Nanobody design against a DUF2922 domain-containing protein

The target is a DUF2922 domain-containing protein from Lacticaseibacillus nasuensis.

Target sequence: MQTLQLIFTDTNGGRRVLSLARAEAPDADVIRQAMQAIADTKLFKKDDNVIYATPVAANGVVTETHALYLA

Starting nanobody, numbered sequentially along the chain: QVQLVESGGGLVQAGASLRLSCAASGSFFNAPFYLVGWYRQAPGKQRELVAAIIGADGRINYADSVKGRFTISRDRAKNMVYLQMNSLKPEDTAVYYCNFGYMGRTIFSSSWGQGTQVTVSS

In silico complex, binder last:
Amino acid sequence: MQTLQLIFTDTNGGRRVLSLARAEAPDADVIRQAMQAIADTKLFKKDDNVIYATPVAANGVVTETHALYLA
Amino acid sequence: QVQLVESGGGLVQAGASLRLSCAASGSFFNAPFYLVGWYRQAPGKQRELVAAIIGADGRINYADSVKGRFTISRDRAKNMVYLQMNSLKPEDTAVYYCNFGYMGRTIFSSSWGQGTQVTVSS
């Protein structure tokens, strides 16, 4: 199971991550458009800090479990 | 293209409540990511986002002008989004639109409904 991490900078310069569970990643341009749509809202904020303000990167994260012992 | 139909608008007195509905014609809510929101546009003003849900983590947020009075919700089974508007004020008068942004594999899609008029008299 792949996790898609969408990385933003908030308006104070802090790093913010929005995580999605997904079986396979969308094309990079599609991810960029989705991230820009979130940023364009400017609605997701804490106090005056817009959390998802500037898109930075997107990562696909895969976790593998290797069984080393089975009773 | 997904079709969106807003309903539930009307003319009410200040202090009243209304519930807006947005019916979607597709299975949008099954996508791993969507951004759904209610916007409004008063005469002579720019369209403003008043409430939104990010489908990935379910995060909801509201414009300061409606916080505490409006509640956005969704029904995945019925492909519906709702906006419960309580304690309505004359400044809430606007055409209200729902918007769906959804991330497919090869396309990001954004769709608007036709709008529903809300008029609040003092």

All structures here are computed, and each change is judged by its predicted effect on the interface, not by measurement.

Round 1. The starting nanobody is the first reference, the best design so far. Its Ala52, in CDR2, rests against Phe44 in a target loop. What does A52W do? Result: It is predicted to destabilize the complex, and no reliable pose emerges. The large indole ring may not fit where a methyl group sits.

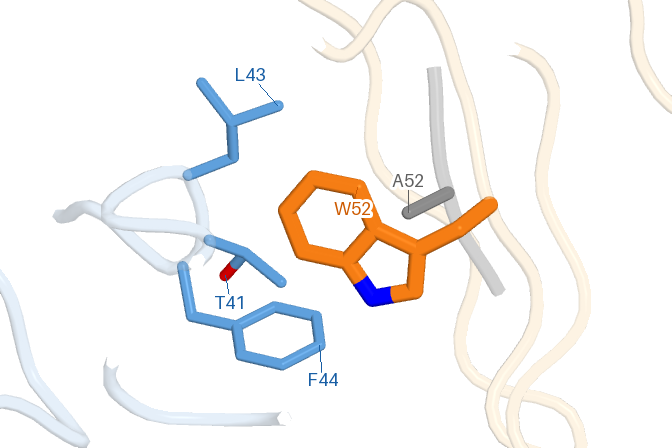
A52W near target Thr41, Leu43 and Phe44, with the old side chain gray, the new one orange and the target's residues blue. Here and below, any dashes link polar atoms that lie close in one sampled model; the text counts only contacts that most of the models share.

Round 2. Binder Leu35 in CDR1 contacts target Ala37 and Phe44. Binder Arg105 in CDR3 forms a salt bridge with target Glu24 and a backbone-to-backbone hydrogen bond with target Asp27. How do L35V and R105H fare together? Result: The pair is predicted to bind worse, with no dependable pose. Valine's shorter reach or histidine's weaker charge could be responsible.

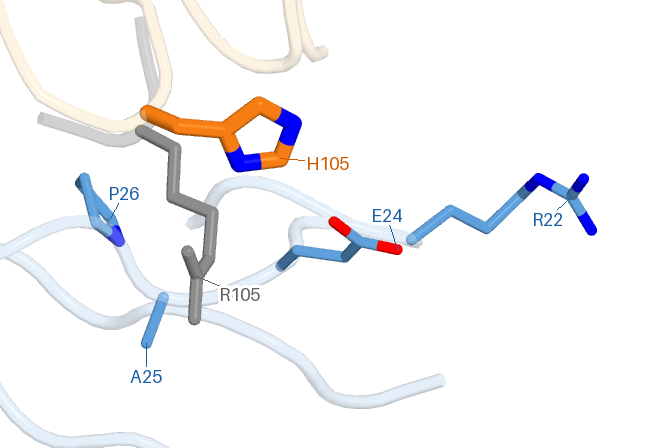
R105H beside target Arg22, Glu24, Ala25 and Pro26.

Round 3. Binder Ala56 in CDR2 touches Leu18 and Leu20 on a target strand. What happens when A56G removes its methyl group? Result: The substitution is predicted to be tolerated, ranking about level with the reference, which stays. Gly56 makes no lasting contact, so the methyl's packing probably contributes little.

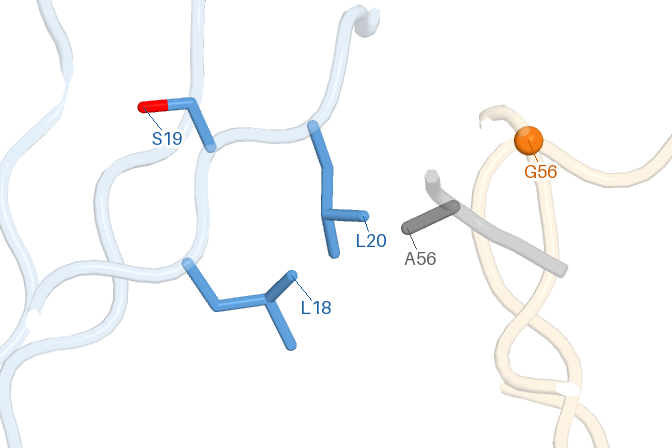
A56G beside target Leu18, Ser19 and Leu20.

Round 4. Binder Asn61 in CDR2 hydrogen-bonds to the target backbone at Leu43 and Lys45 and lies against Leu43 and Phe44. Binder Phe108 in CDR3 covers Gln33, Ala34 and Ala37 on the target's helix. What follows from N61V with F108S? Result: The variant comes out behind in the prediction and cannot be placed confidently. Valine lacks asparagine's hydrogen-bonding amide and serine offers little nonpolar surface, so either could be at fault.

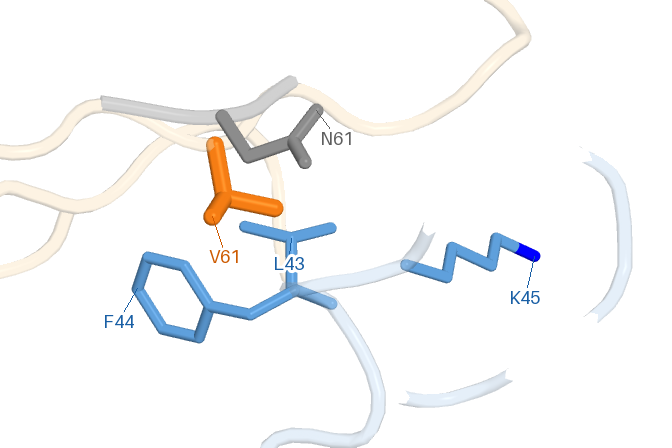
N61V near target Leu43, Phe44 and Lys45, with the variant laid onto the earlier design's pose.

Round 5. Binder Arg105 pairs with target Glu24 through its side chain and with Asp27 through its backbone. What does R105W do alone? Result: It is predicted to be damaging, leaving the pose uncertain. A bulky, neutral ring probably suits this acidic loop less well than a flexible, positive side chain.

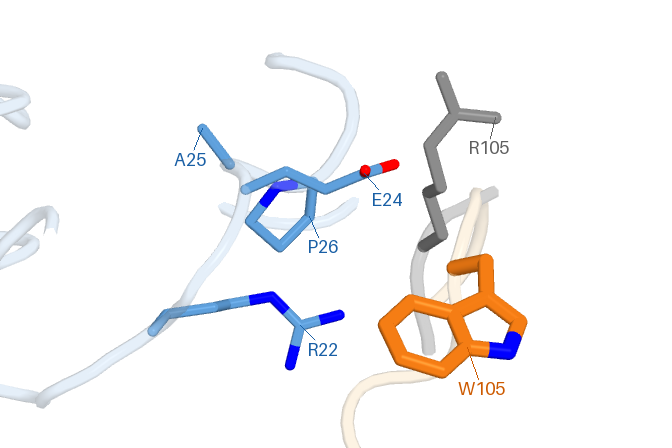
R105W near target Arg22, Glu24, Ala25 and Pro26, with the variant overlaid on the earlier design's pose.

Round 6. In the binder's CDR2, Ile54 nestles among target Leu18, Ile38, Phe44 and Tyr52, while Ile60 only grazes Phe44. What is the effect of trimming both with I54V and I60V? Result: Predicted binding is worse, and no pose is convincing. Valine may underfill the hydrophobic site around position 54, though the change at 60 could also contribute.

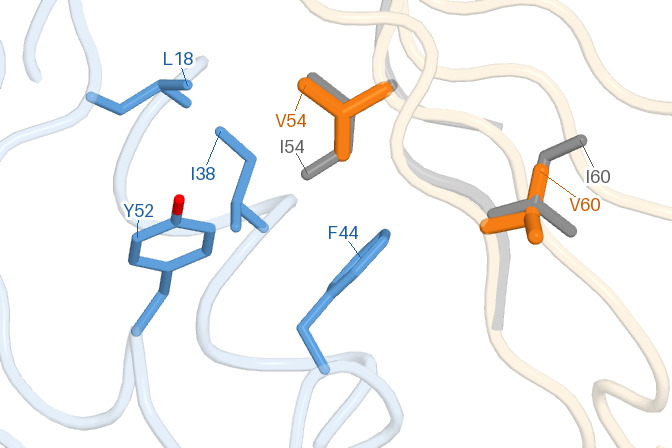
I54V and I60V with target Leu18, Ile38, Phe44 and Tyr52.

Round 7. Binder Arg59 in CDR2 leans on target Phe44, and Gly101 in CDR3 has no consistent target contact. How does R59S with G101N compare? Result: The pair is predicted to stabilize the complex greatly and becomes the reference. Ser59 still meets Phe44, and Asn101 brushes target Ala37. These modest contacts do not explain so large a gain. Removing a long, charged side chain beside a hydrophobic patch may help, as might replacing a flexible glycine, but neither substitution can be credited alone.

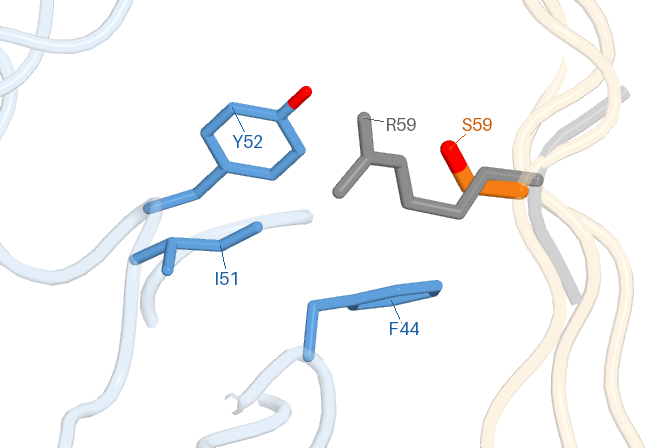
R59S near target Phe44, Ile51 and Tyr52.

Round 8. Binder Ile54 sits among target Leu18, Ile38, Phe44 and Tyr52. Does I54L, which changes shape but not size, make a difference? Result: The prediction is essentially unchanged, and the reference stays. Leu54 keeps the same partners, although binder Phe33 loses target Leu20 and binder Asn61 loses its hydrogen bond to target Leu43. Hydrophobic volume seems to matter more here than branching.

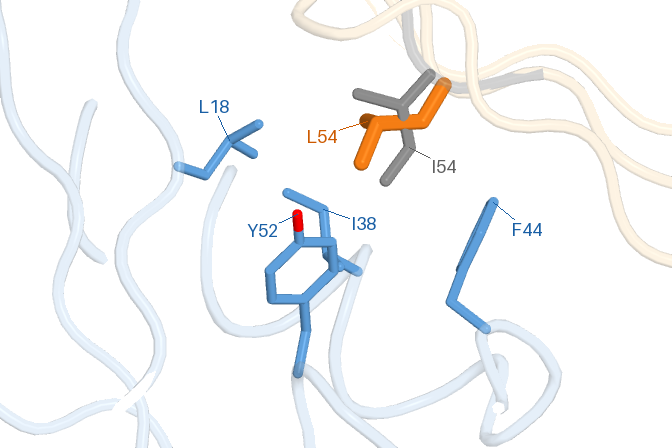
I54L among target Leu18, Ile38, Phe44 and Tyr52.

Round 9. In CDR3, binder Gly104 skims target Pro26 and Val30, while Arg105 engages target Glu24 and Asp27. What do G104F and R105W do together? Result: They come out behind in the prediction. Phe104 finds no steady partner. Trp105 lies against Glu24 and keeps the backbone bond to Asp27, but the salt bridge is gone. Since R105W was unfavorable alone in the earlier reference, it may account for the decline.

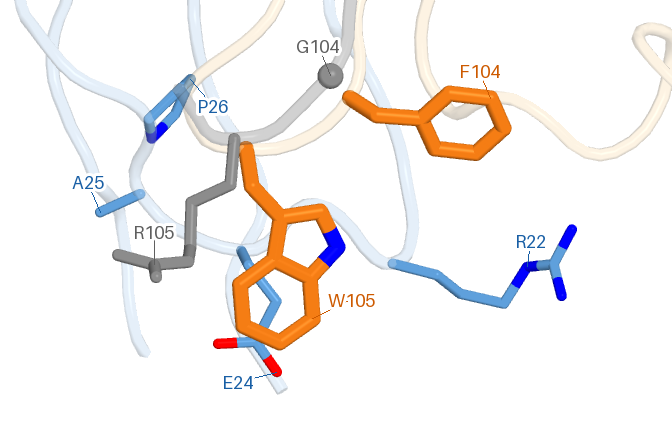
G104F and R105W near target Arg22, Glu24, Ala25 and Pro26.

Round 10. Binder Pro32 in CDR1 lightly touches target Leu20, Ala21 and Arg22. What comes of P32D? Result: It is predicted to be advantageous and is carried into the new reference. Asp32 itself makes no steady contact, but its neighbors trade roles. Binder Phe33 leaves target Leu20, Ala34 and Ile38, while binder Tyr34 settles against target Ala34 and Ile38 and hydrogen-bonds to the Ala34 backbone. Removing the rigid proline may let CDR1 present an aromatic ring that can both pack and donate a hydrogen bond.

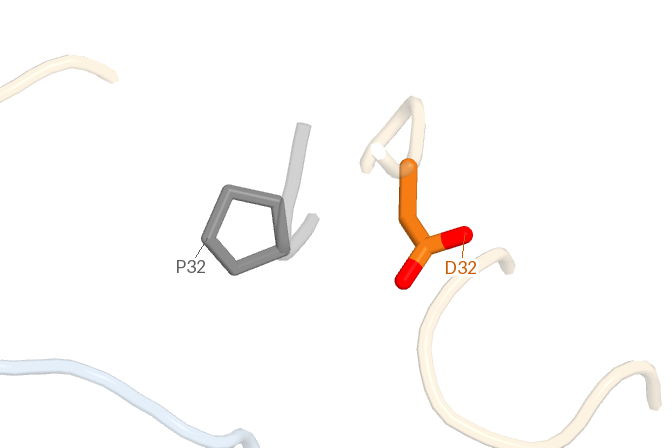
P32D with the old binder laid onto the new pose, where no target residue is close enough to be drawn.

Round 11. Binder Tyr34 now contacts target Leu6, Leu20, Ala34 and Ile38, besides making its hydrogen bond. Binder Arg105 retains just its backbone bond to target Asp27. How do Y34R and R105K fare? Result: The variant is predicted to bind far worse. Arg34 makes no lasting contact, and binder Phe33 returns to target Ala34 and Ile38. Lys105 keeps the backbone bond, adding a salt bridge with Asp27 and a hydrogen bond to the target's Ala25 backbone. Replacing tyrosine with a charged residue at a hydrophobic site is the likelier cause, though it is not tested alone.

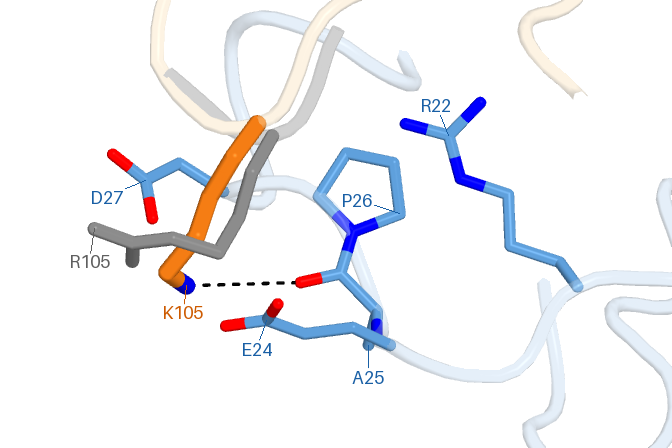
R105K beside target Arg22, Glu24, Ala25, Pro26 and Asp27.

Round 12. Binder Ala52 rests on target Phe44, and binder Gly104 grazes target Arg22, Pro26 and Val30. What happens with A52M and G104I? Result: Together they are predicted to destabilize the complex severely. Met52 reaches target Leu43 as well as Phe44, while Ile104 has no steady contact. Binder Tyr34 loses its hold on target Ala34 and Ile38 as binder Phe33 moves back in. Added bulk at either position may shift the binder, so a new local contact need not mean a better interface.

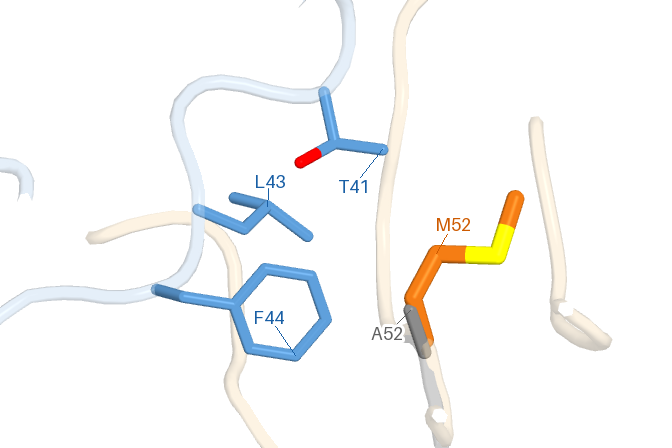
A52M near target Thr41, Leu43 and Phe44.

Round 13. In CDR3, binder Met103 contacts target Arg22, Pro26 and Ala34, and its backbone hydrogen-bonds to Arg22. Binder Phe108 covers target Gln33, Ala34 and Ala37. What is the effect of M103I with F108Q? Result: The combination is predicted to be very damaging, and no trustworthy pose remains. Branched isoleucine may fit poorly, or polar glutamine may be a poor cover for the helix's alanines.

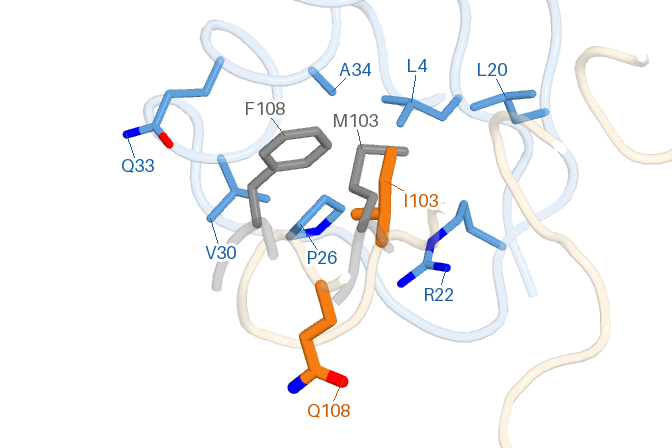
M103I and F108Q with target Leu4, Leu20, Arg22, Pro26, Val30, Gln33 and Ala34.

Round 14. Binder Ser59 lies against target Phe44, and Ile107 in CDR3 just reaches target Val30. What do S59G and I107L change? Result: The pair is predicted to be tolerated, with no clear gain, so the reference stays. Gly59 only brushes Phe44, and Leu107 remains marginal at Val30. Serine's hydroxyl therefore appears dispensable.

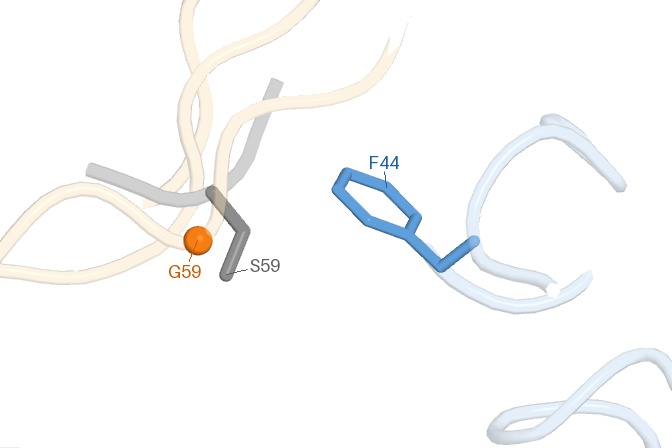
S59G beside target Phe44.

Round 15. Binder Met103 lies among target Arg22, Pro26 and Ala34. How does M103L, a swap between similarly sized hydrophobic residues, fare alone? Result: It comes out far behind in the prediction. Leu103 keeps the backbone bond to Arg22 and touches target Pro26 and Val30, but no longer packs against Arg22 or Ala34. Binder Leu35 loses target Ala37 and Ile38, and framework Leu49 loses target Thr41, although framework Tyr39 gains target Leu43. With both leucine and isoleucine variants faring badly, methionine's flexible, unbranched chain seems important for seating the binder.

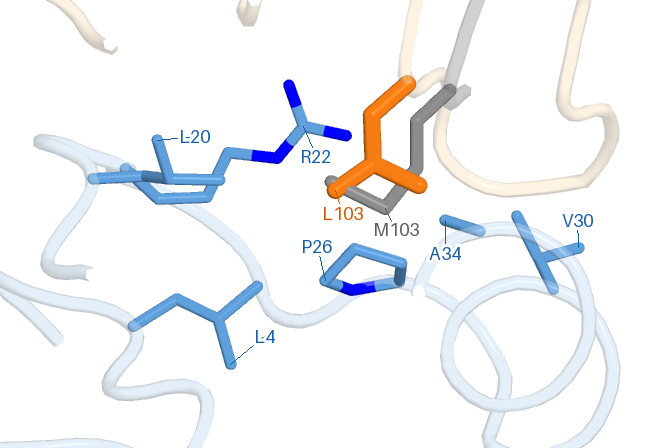
M103L among target Leu4, Leu20, Arg22, Pro26, Val30 and Ala34.

Round 16. Binder Asp57 in CDR2 makes only glancing contact with target Leu18 and Tyr52. What does D57Y do? Result: Predicted binding stays about the same, and the substitution is not kept. Tyr57 finds no steady partner, and binder Leu35 and Ser59 lose contact with target Phe44. The position is probably too peripheral for an aromatic ring to help.

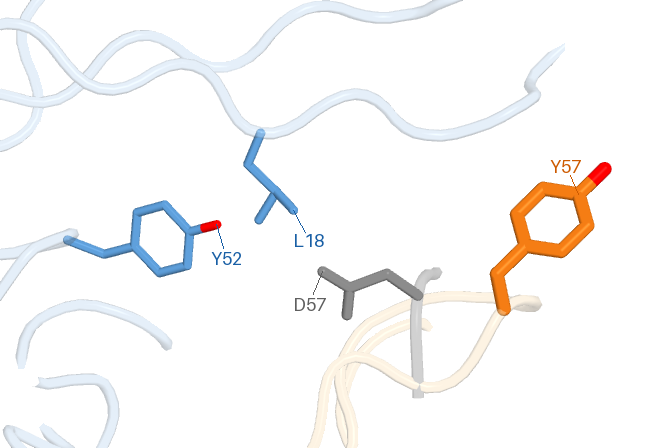
D57Y near target Leu18 and Tyr52.

Round 17. Binder Ser59 meets target Phe44, while binder Gly104 skims target Arg22, Pro26 and Val30. How does S59M with G104N compare? Result: This pair is predicted to bind worse. Met59 loses steady contact with the target, and Asn104 keeps the same faint contacts as glycine. Position 59 may prefer a small residue, or CDR3 may need glycine's backbone freedom; the pairing leaves this open.

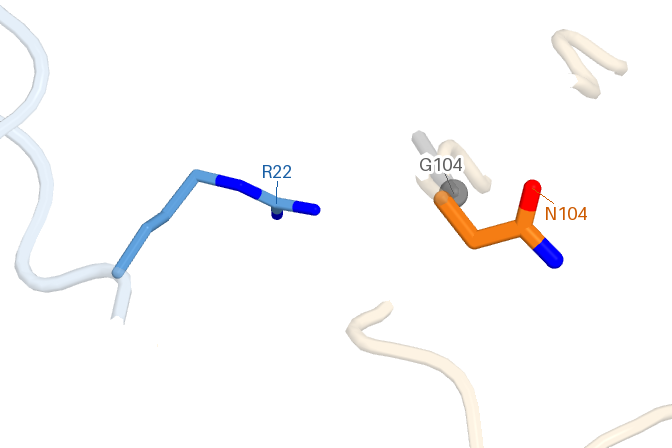
G104N near target Arg22.

The best design carries P32D, R59S and G101N. It is predicted to bind far better than the starting nanobody, with moderate confidence in the modelled interface.

Final sequence: QVQLVESGGGLVQAGASLRLSCAASGSFFNADFYLVGWYRQAPGKQRELVAAIIGADGSINYADSVKGRFTISRDRAKNMVYLQMNSLKPEDTAVYYCNFNYMGRTIFSSSWGQGTQVTVSS

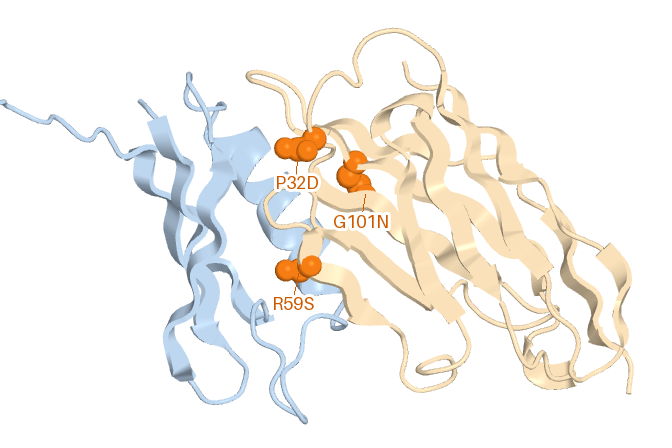
The whole final complex, with the target pale blue, the binder pale orange and the side chains that differ from the start as orange spheres.

The predictions favor a binder that covers the target's hydrophobic helix face and the neighboring strands and loop with closely fitted side chains. Binder Tyr34 supplies an aromatic ring against target Leu6, Leu20, Ala34 and Ile38, plus a backbone-directed hydrogen bond, an arrangement that appears when aspartate replaces Pro32. Binder position 54 suits isoleucine or leucine among target Leu18, Ile38, Phe44 and Tyr52. Around target Phe44, small residues are favored at binder positions 52 and 59. Binder Leu35, Leu49 and Asn61 also pack in this region, and framework Asp64 forms a salt bridge with target Lys45.

In CDR3, the predictions favor methionine at 103, against target Arg22, Pro26 and Ala34, and arginine at 105, beside the acidic loop. Binder Gly104 and Phe108 are best retained, although they were changed only in pairs. The clearest things to avoid are tryptophan at binder positions 52 or 105 and leucine at 103. Paired substitutions also caution against charge at 34, valine at 54, long side chains at 59 and polar residues at 108.